Side chain swaps in a minibinder for an SMI1/KNR4 family protein

The target is an SMI1/KNR4 family protein from Streptomycetaceae.

Target sequence: MGTALPADYRDLVEAFGAGLFDGHVWLLEPGCPDASHDLVADNEGRMEDFEDFWEMGEDKPEQLEEEGSRLVAWGSTYSGEVLYWLVRPGVAPDAWTVMVNESRGPRWEHHDLTCTAFLAGVLTGRVRSEILASRLPAPGHSFRPVGARA

Starting binder: MSIYEELKNYKVKSPKVKEAVQKFLEKNKKKLENGPSDEERFELIRQFIKMVAGYKAAIEESDDDDDDDDDEEDIEELREFFFYFLTLLANRLQ

Backbone model:
Amino acid sequence: MGTALPADYRDLVEAFGAGLFDGHVWLLEPGCPDASHDLVADNEGRMEDFEDFWEMGEDKPEQLEEEGSRLVAWGSTYSGEVLYWLVRPGVAPDAWTVMVNESRGPRWEHHDLTCTAFLAGVLTGRVRSEILASRLPAPGHSFRPVGARA
Amino acid sequence: MSIYEELKNYKVKSPKVKEAVQKFLEKNKKKLENGPSDEERFELIRQFIKMVAGYKAAIEESDDDDDDDDDEEDIEELREFFFYFLTLLANRLQ
């Protein structure tokens, strides 16, 4: 990961660190000691895996059809959904938008929002994600850092 | 009651946290009093998170002192304030 990350994400990670929002959304952190929540480790090989899936006949979301477009995961859910940045050629990190993929399913969403706006939106119910709608918005708000006891 | 008044009435125990929150509220008073739009709500959330990040960065610069327990309590209080703020934004207070 040689590319700078969005400023809002960097502030979010500084403010909270890797951990679980509202019992459902895990925020990944670069260099997290828990490798399952390390942004760098989680993204290794991910684009190659998608390219294999698309070569085998899975539908590619239209947002990735521009050559050089890629996905970088910044969050995941307890149910296995993954939250990505859509990274297009020539687009600065602060302008990256969000994609959501359901667990091992063909559904994708694109949201023209920064990752912090998307996260806050789904936590508050001001943004609707059909993929996340079964669990968000939750009845209350909380954050549990990685490694924290209940 | 406006979002501004609700947040101003929220009890903050730490004097340092209280000062940080008061600065945030004063900077954003017009938006918080006047029913912020969805775009304004996202920007306010972004600015609050940036303030918490700056608070933590300032703590890390002064870590020659052994005040770590108070610093962790301050961060937890800021997070609890943030969740109260999210609750107000979700309830669409007028």
């Amino acid at each position: 990961m040689g590319t700078a990350l969005p400023a809002d994400y960097r502030d979010l990670v500084e403010a909270f660190g890797a951990g679980l929002f509202d019992g459902h959304v895990w925020l990944l952190e670069p260099g997290c000691p828990d490798a399952s929540h390390d942004l760098v480790a989680d993204n290794e090989g991910r684009m190659e895996d998608f390219e294999d899936f698309w070569e085998m006949g899975e539908d590619k979301p239209e947002q990735l059809e521009e050559e050089g477009s890629r996905l970088v995961a910044w969050g995941s859910t307890y149910s296995g959904e993954v939250l990505y940045w859509l990274v297009r050629p020539g687009v600065a990190p602060d302008a990256w938008t969000v994609m959501v993929n359901e667990s091992r399913g063909p559904r994708w969403e694109h949201h023209d929002l920064t990752c912090t706006a998307f996260l806050a939106g789904v936590l508050t119910g001001r943004v609707r994600s059909e993929i996340l709608a079964s669990r968000l918005p939750a009845p209350g708000h909380s954050f549990r850092p990685v490694g924290a006891r209940a | 009651m406006s979002i501004y008044e609700e947040l101003k009435n929220y009890k903050v125990k730490s004097p340092k946290v209280k000062e940080a929150v008061q600065k945030f509220l004063e900077k954003n008073k017009k938006k918080l009093e006047n029913g912020p739009s969805d775009e304004e709500r996202f920007e306010l959330i972004r600015q609050f998170i940036k303030m918490v990040a700056g608070y933590k960065a300032a703590i890390e610069e002064s870590d020659d002192d052994d005040d770590d327990d108070d610093d962790e309590e301050d961060i937890e209080e800021l997070r609890e304030f943030f969740f109260y703020f999210l609750t107000l934004l979700a309830n669409r207070l007028q």

Every structure and outcome here comes from prediction, and nothing has been measured.

The first mutant is Phe42His + Leu86Gln. The binder's Phe42 lies against the target's Ala117, Gly121 and Val127, and its Leu86 against Thr124 and His141. The pair ranks level with the starting design, which remains the running best. His42 keeps only Ala117 and Gln86 only Thr124, while the binder's Thr87 picks up a hydrogen bond to His141. The lost packing may be dispensable, or offset by that bond.

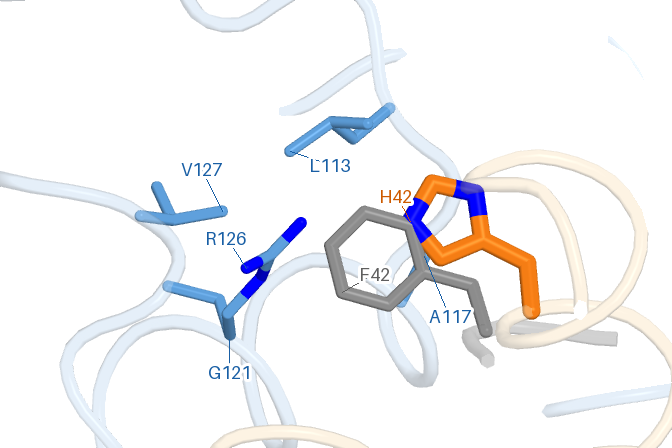
Phe42His near the target's Ala117, Gly121 and Val127, with the old side chain gray, the new one orange and target residues blue. Here and below, any dashes link polar atoms that lie close in one sampled model; only those that persist from model to model count as bonds in the text.

Ile49Arg changes a binder residue that rests on the target's Asp11 and Leu12. It ranks far worse. The prediction no longer places the binder with confidence, so there are no new contacts to trust. Arginine might seem a good partner for Asp11, but a long, charged side chain probably cannot fit where a compact, greasy one meets Leu12.

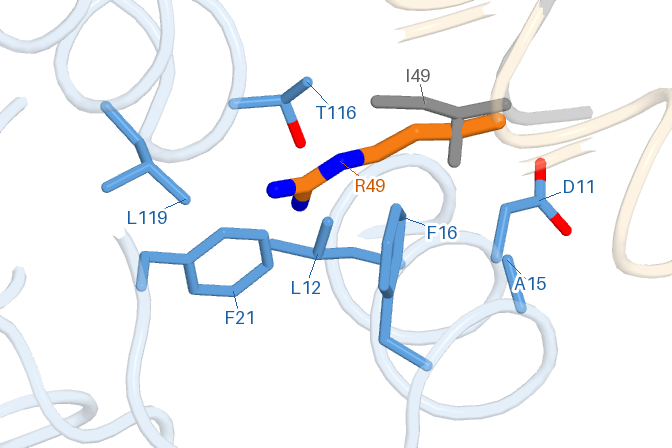
Ile49Arg laid onto the earlier design's pose, among target residues including Asp11, Leu12 and Thr116.

In the running best, the binder's Thr87 only grazes the target's His141. Thr87Asp is predicted to be helpful and becomes the running best. Asp87 sits against His141 and hydrogen-bonds to it, and the binder's Ala90 now reaches the target's Arg126. Threonine made a bond to this histidine in the first mutant with no net gain, so the carboxylate may simply be the better partner for the ring.

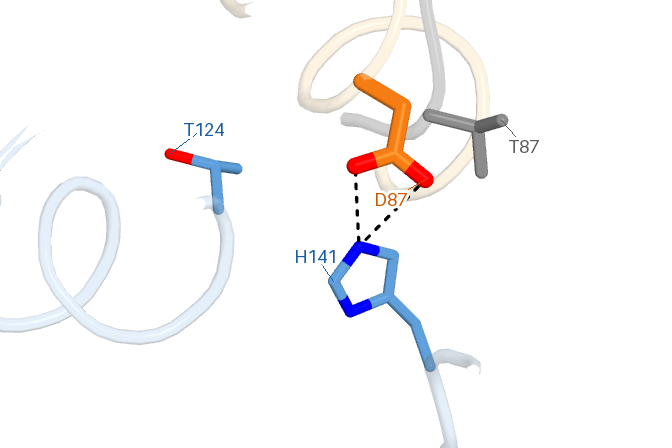
Thr87Asp beside the target's Thr124 and His141.

Next comes Phe42Asp + Val52Ile. The binder's Phe42 now touches the target's Leu113 and Ala117, and its Val52 touches Ala15. This mutant ranks better, and both swaps join Asp87 in the running best. Asp42 makes only glancing contact with Ala117 and Arg126, while Ile52 stays on Ala15. A negative charge near the target's Arg126 could help, as could a slightly larger hydrophobic group over Ala15, but the credit cannot be divided.

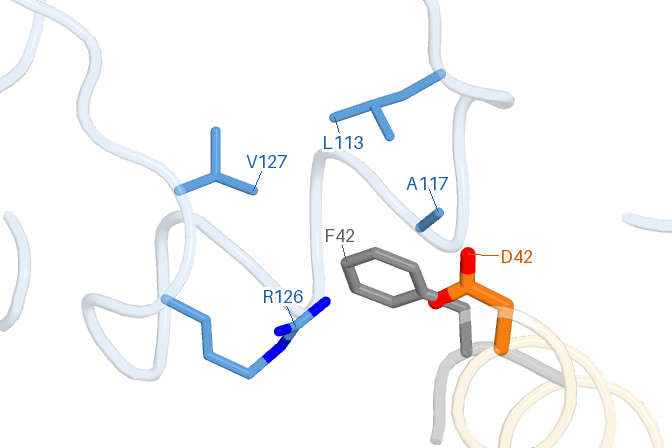
Phe42Asp with the target's Leu113, Ala117, Arg126 and Val127.

Ala53Lys lengthens a binder residue that sits on the target's Glu14 and Ala15. The ranking hardly moves, and alanine stays. Lys53 forms salt bridges with the target's Asp11 and Glu14, while the binder's Ile45 loses Ala120 and its Arg79 loses a hydrogen bond to Ala15. Those losses may cancel the gain, and salt bridges near water often add little anyway.

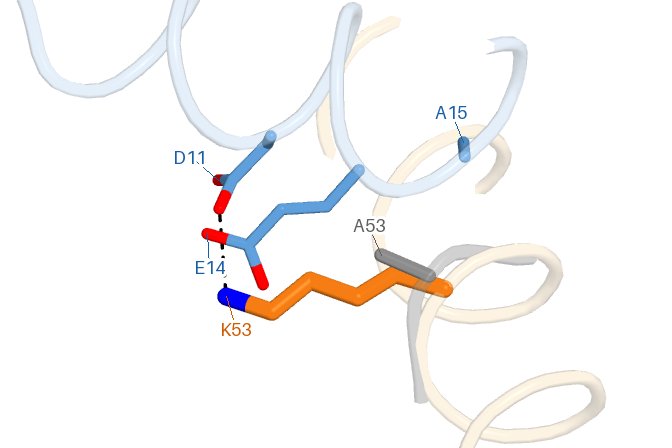
Ala53Lys next to the target's Asp11, Glu14 and Ala15.

Arg46Leu + Ile49Val alters two binder neighbors: Arg46 contacts the target's Asp8, and Ile49 contacts Asp11, Leu12 and Thr116. The combination is predicted to be harmless, but with no gain it is not kept. Val49 holds Asp11 and Leu12 and gives up Thr116, which Leu46 now touches along with Asp8. Unlike arginine, valine preserves the branched, hydrophobic character of position 49, which likely explains the tolerance.

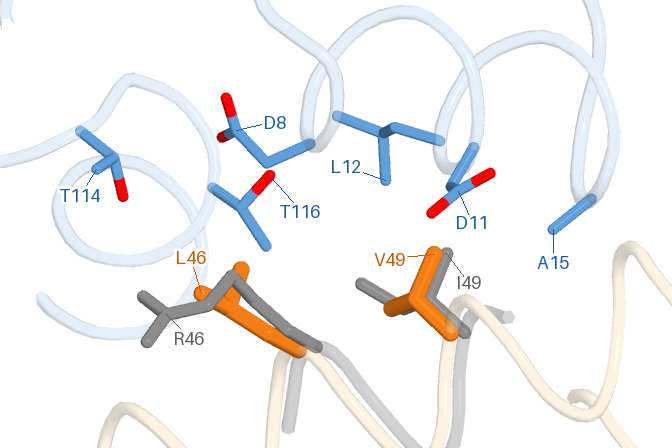
Arg46Leu + Ile49Val with the target's Asp8, Asp11, Leu12 and Thr116.

The binder's Arg79 hydrogen-bonds to the backbone of the target's Ala15 and Phe16, and leans on Phe16 and Phe143. Arg79Gln ranks about the same, leaving the running best unchanged. Gln79 retains the bond to Ala15 and the packing on Phe16 but drops the rest. A neutral hydrogen bond donor appears to be enough here.

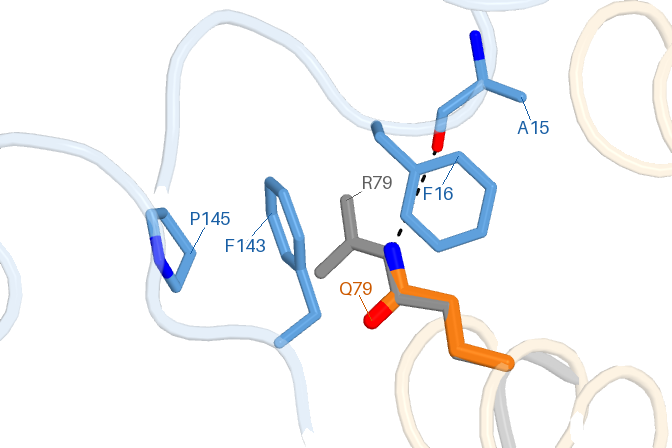
Arg79Gln by the target's Ala15, Phe16 and Phe143.

Lys56Arg replaces a binder lysine that bonds to the backbone of the target's Glu14 and touches Ala15. It makes no real difference to the ranking and is set aside. Arg56 reproduces both interactions, presumably because either long side chain can deliver a donor to the same backbone oxygen.

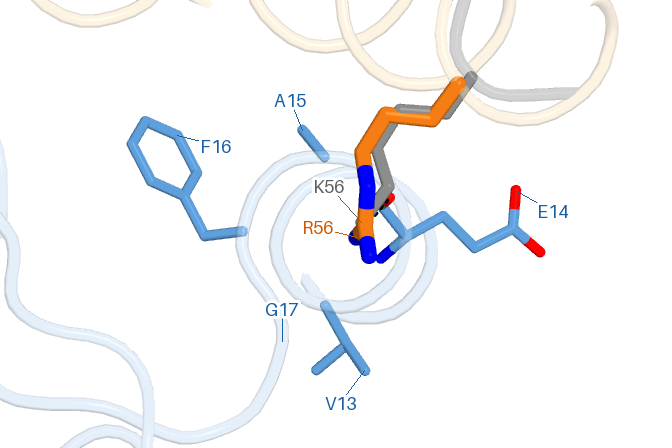
Lys56Arg alongside the target's Glu14 and Ala15.

Phe83Met concerns the binder ring that nestles against the target's Phe21, His141, Ser142 and Phe143. The swap is predicted to be harmless, though no improvement, so phenylalanine stays. Met83 keeps all those neighbors and adds Phe16. Flexible methionine often packs well against aromatic rings, and this patch seems to need hydrophobic bulk more than a ring of its own.

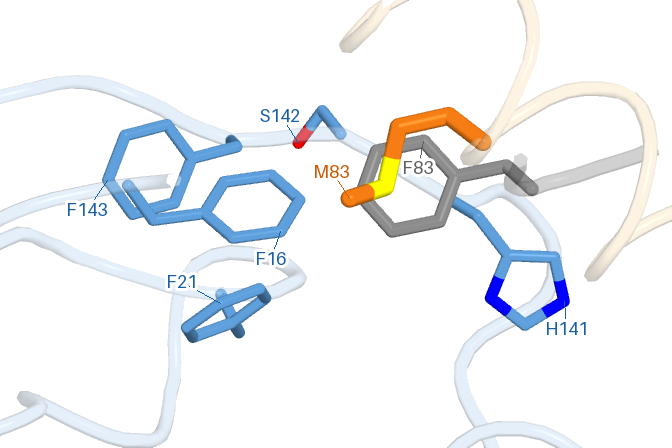
Phe83Met among the target's Phe16, Phe21, His141, Ser142 and Phe143.

Ile52Arg returns to the binder residue covering the target's Ala15. This one ranks worse. Arg52 touches Ala15 and Phe16 and bonds to the Ala15 backbone, but the binder's Arg79 loses its backbone bonds to both. The two arginines may compete for the same spot, with like charges crowded where a nonpolar side chain used to be.

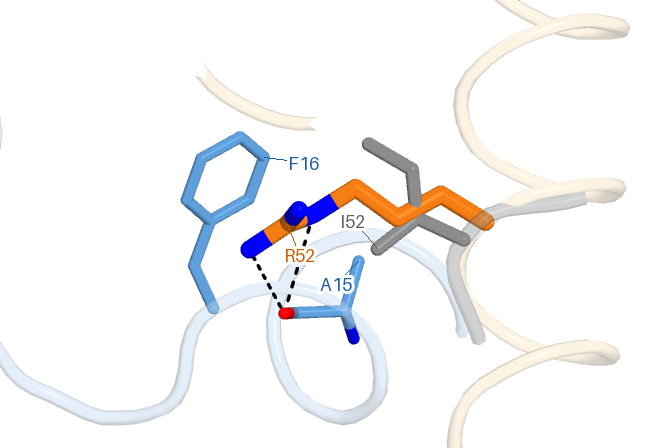
Ile52Arg over the target's Ala15 and Phe16.

Ile52Val + Asp87Leu changes both the binder's contact with the target's Ala15 and its hydrogen bond to His141. Together the swaps are predicted to be harmful. Val52 still touches Ala15, but Leu87 only skims His141 and has no polar group to bond with it. The binder's Arg92 also loses a hydrogen bond to the backbone of the target's Leu123. Losing the aspartate is a plausible cause, given its earlier benefit, though the smaller residue at 52 may contribute.

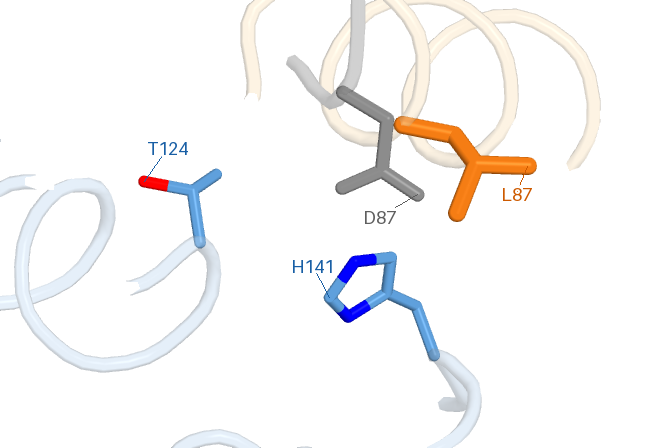
Asp87Leu near the target's Thr124 and His141.

In Ile45Leu + Arg92Glu, the binder gives up an isoleucine on the target's Ala120 and a loop arginine that bonds to the Leu123 backbone and touches Thr124. The mutant ranks below the running best. Leu45 keeps Ala120 and adds Thr116, whereas Glu92 makes no lasting contact with the target. Glutamate cannot donate a hydrogen bond to a backbone oxygen, which makes it the likelier culprit, but neither swap is tested alone.

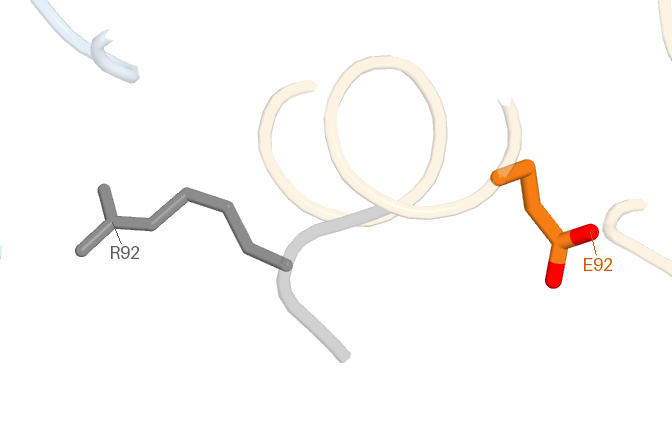
Arg92Glu, with the old binder laid onto the new pose and no target residue close enough to draw.

Ile49Val + Ala90Asn pairs the binder position on the target's Asp11, Leu12 and Thr116 with an alanine touching Thr124 and Arg126. It ties with the running best and is not carried forward. Val49 again lets go of Thr116, and Asn90 adds a hydrogen bond to Thr124 while keeping alanine's neighbors. Either both effects are small or they offset each other.

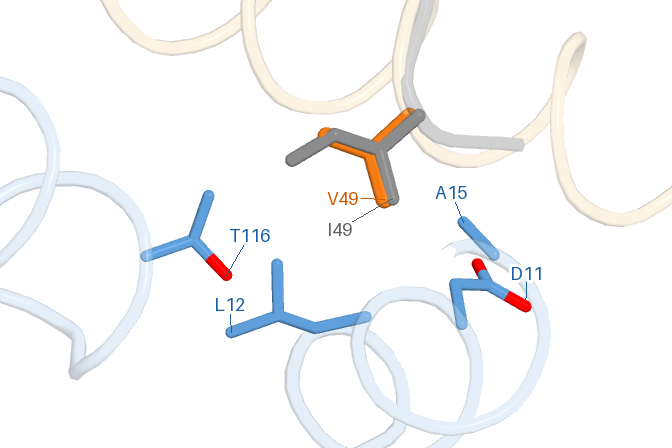
Ile49Val with the target's Asp11, Leu12, Ala15 and Thr116.

Ile59Leu + Arg79Gln combines a binder residue that has no consistent target contact with the arginine that reaches Ala15, Phe16 and Phe143. The ranking is essentially unchanged, and neither swap is kept. Leu59 also stays clear of the target, and Gln79 again bonds to the Ala15 backbone and touches Phe16, in line with its behavior alone.

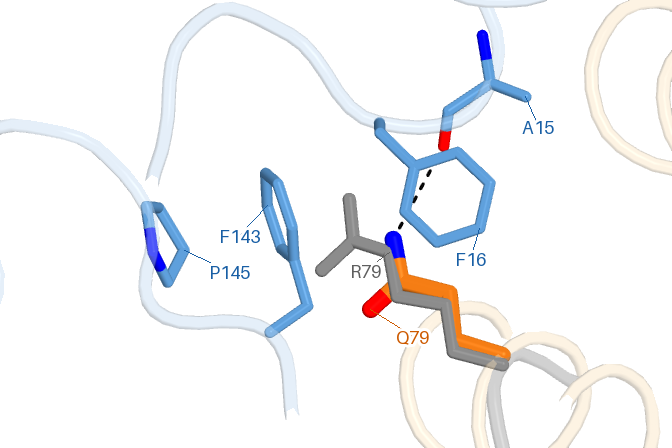
Arg79Gln with the target's Ala15, Phe16, Phe143 and Pro145.

Lys50Met removes the charge from a binder residue lying against the target's Asp11. It is predicted to be neutral, and lysine stays. Met50 touches Asp11 too. The lysine forms no salt bridge there, so its charge was probably doing little.

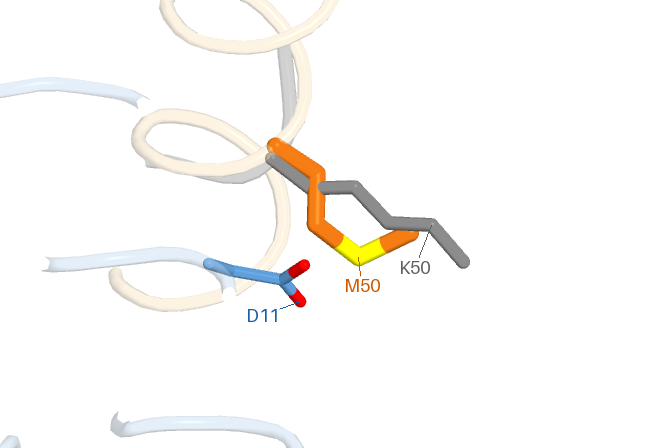
Lys50Met beside the target's Asp11.

Ile45Val trims the binder side chain resting on the target's Ala120. This mutant ranks alongside the running best without replacing it. Val45 only just reaches Ala120, while the binder's Asp42 settles onto Ala117 and its Ala53 onto Asp11. Close packing on Ala120 seems not to be essential.

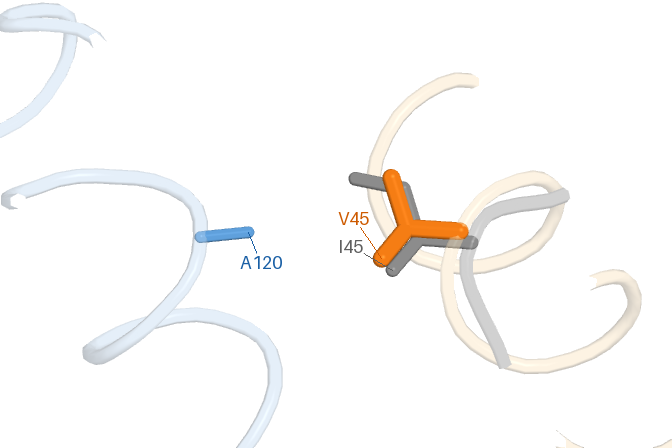
Ile45Val facing the target's Ala120.

The best design overall carries Phe42Asp + Val52Ile + Thr87Asp. It ranks better than the starting binder, and its interface is predicted with confidence.

Final binder: MSIYEELKNYKVKSPKVKEAVQKFLEKNKKKLENGPSDEERDELIRQFIKMIAGYKAAIEESDDDDDDDDDEEDIEELREFFFYFLDLLANRLQ

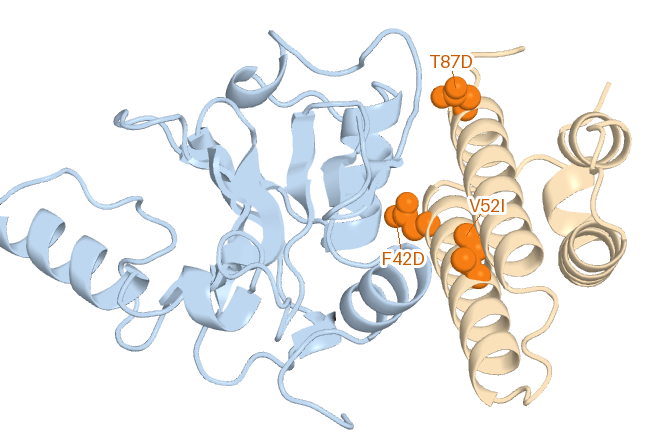
The whole final complex, with the target pale blue, the binder pale orange and the side chains that differ from the start as orange spheres.

For this target, the predictions favor a binder whose third and fourth helices present hydrophobic side chains, with polar groups placed to meet particular partners. Binder position 49, against the target's Leu12, suits isoleucine or valine. Position 52, over Ala15, suits a branched hydrophobic residue, with isoleucine in the best design. Phe82 covers the target's Phe16, though it is never varied, and position 83 takes phenylalanine or methionine against Phe21 and Phe143.

Among the polar contacts, the clearest preference is aspartate at binder position 87, facing the target's His141. Aspartate at 42, near Arg126, is favored in company with Ile52. Hydrogen bond donors reach the target's backbone from position 56 (lysine or arginine), position 79 (arginine or glutamine) and Arg92. Binder positions 45, 46, 50, 53 and 90 look more forgiving, and extra salt bridges to the target's Asp11 and Glu14 bring no predicted gain.

The predictions argue most strongly against arginine at binder position 49, and also against it at 52. Leucine at 87 and glutamate at 92 look worth avoiding too, though each is seen only alongside another swap.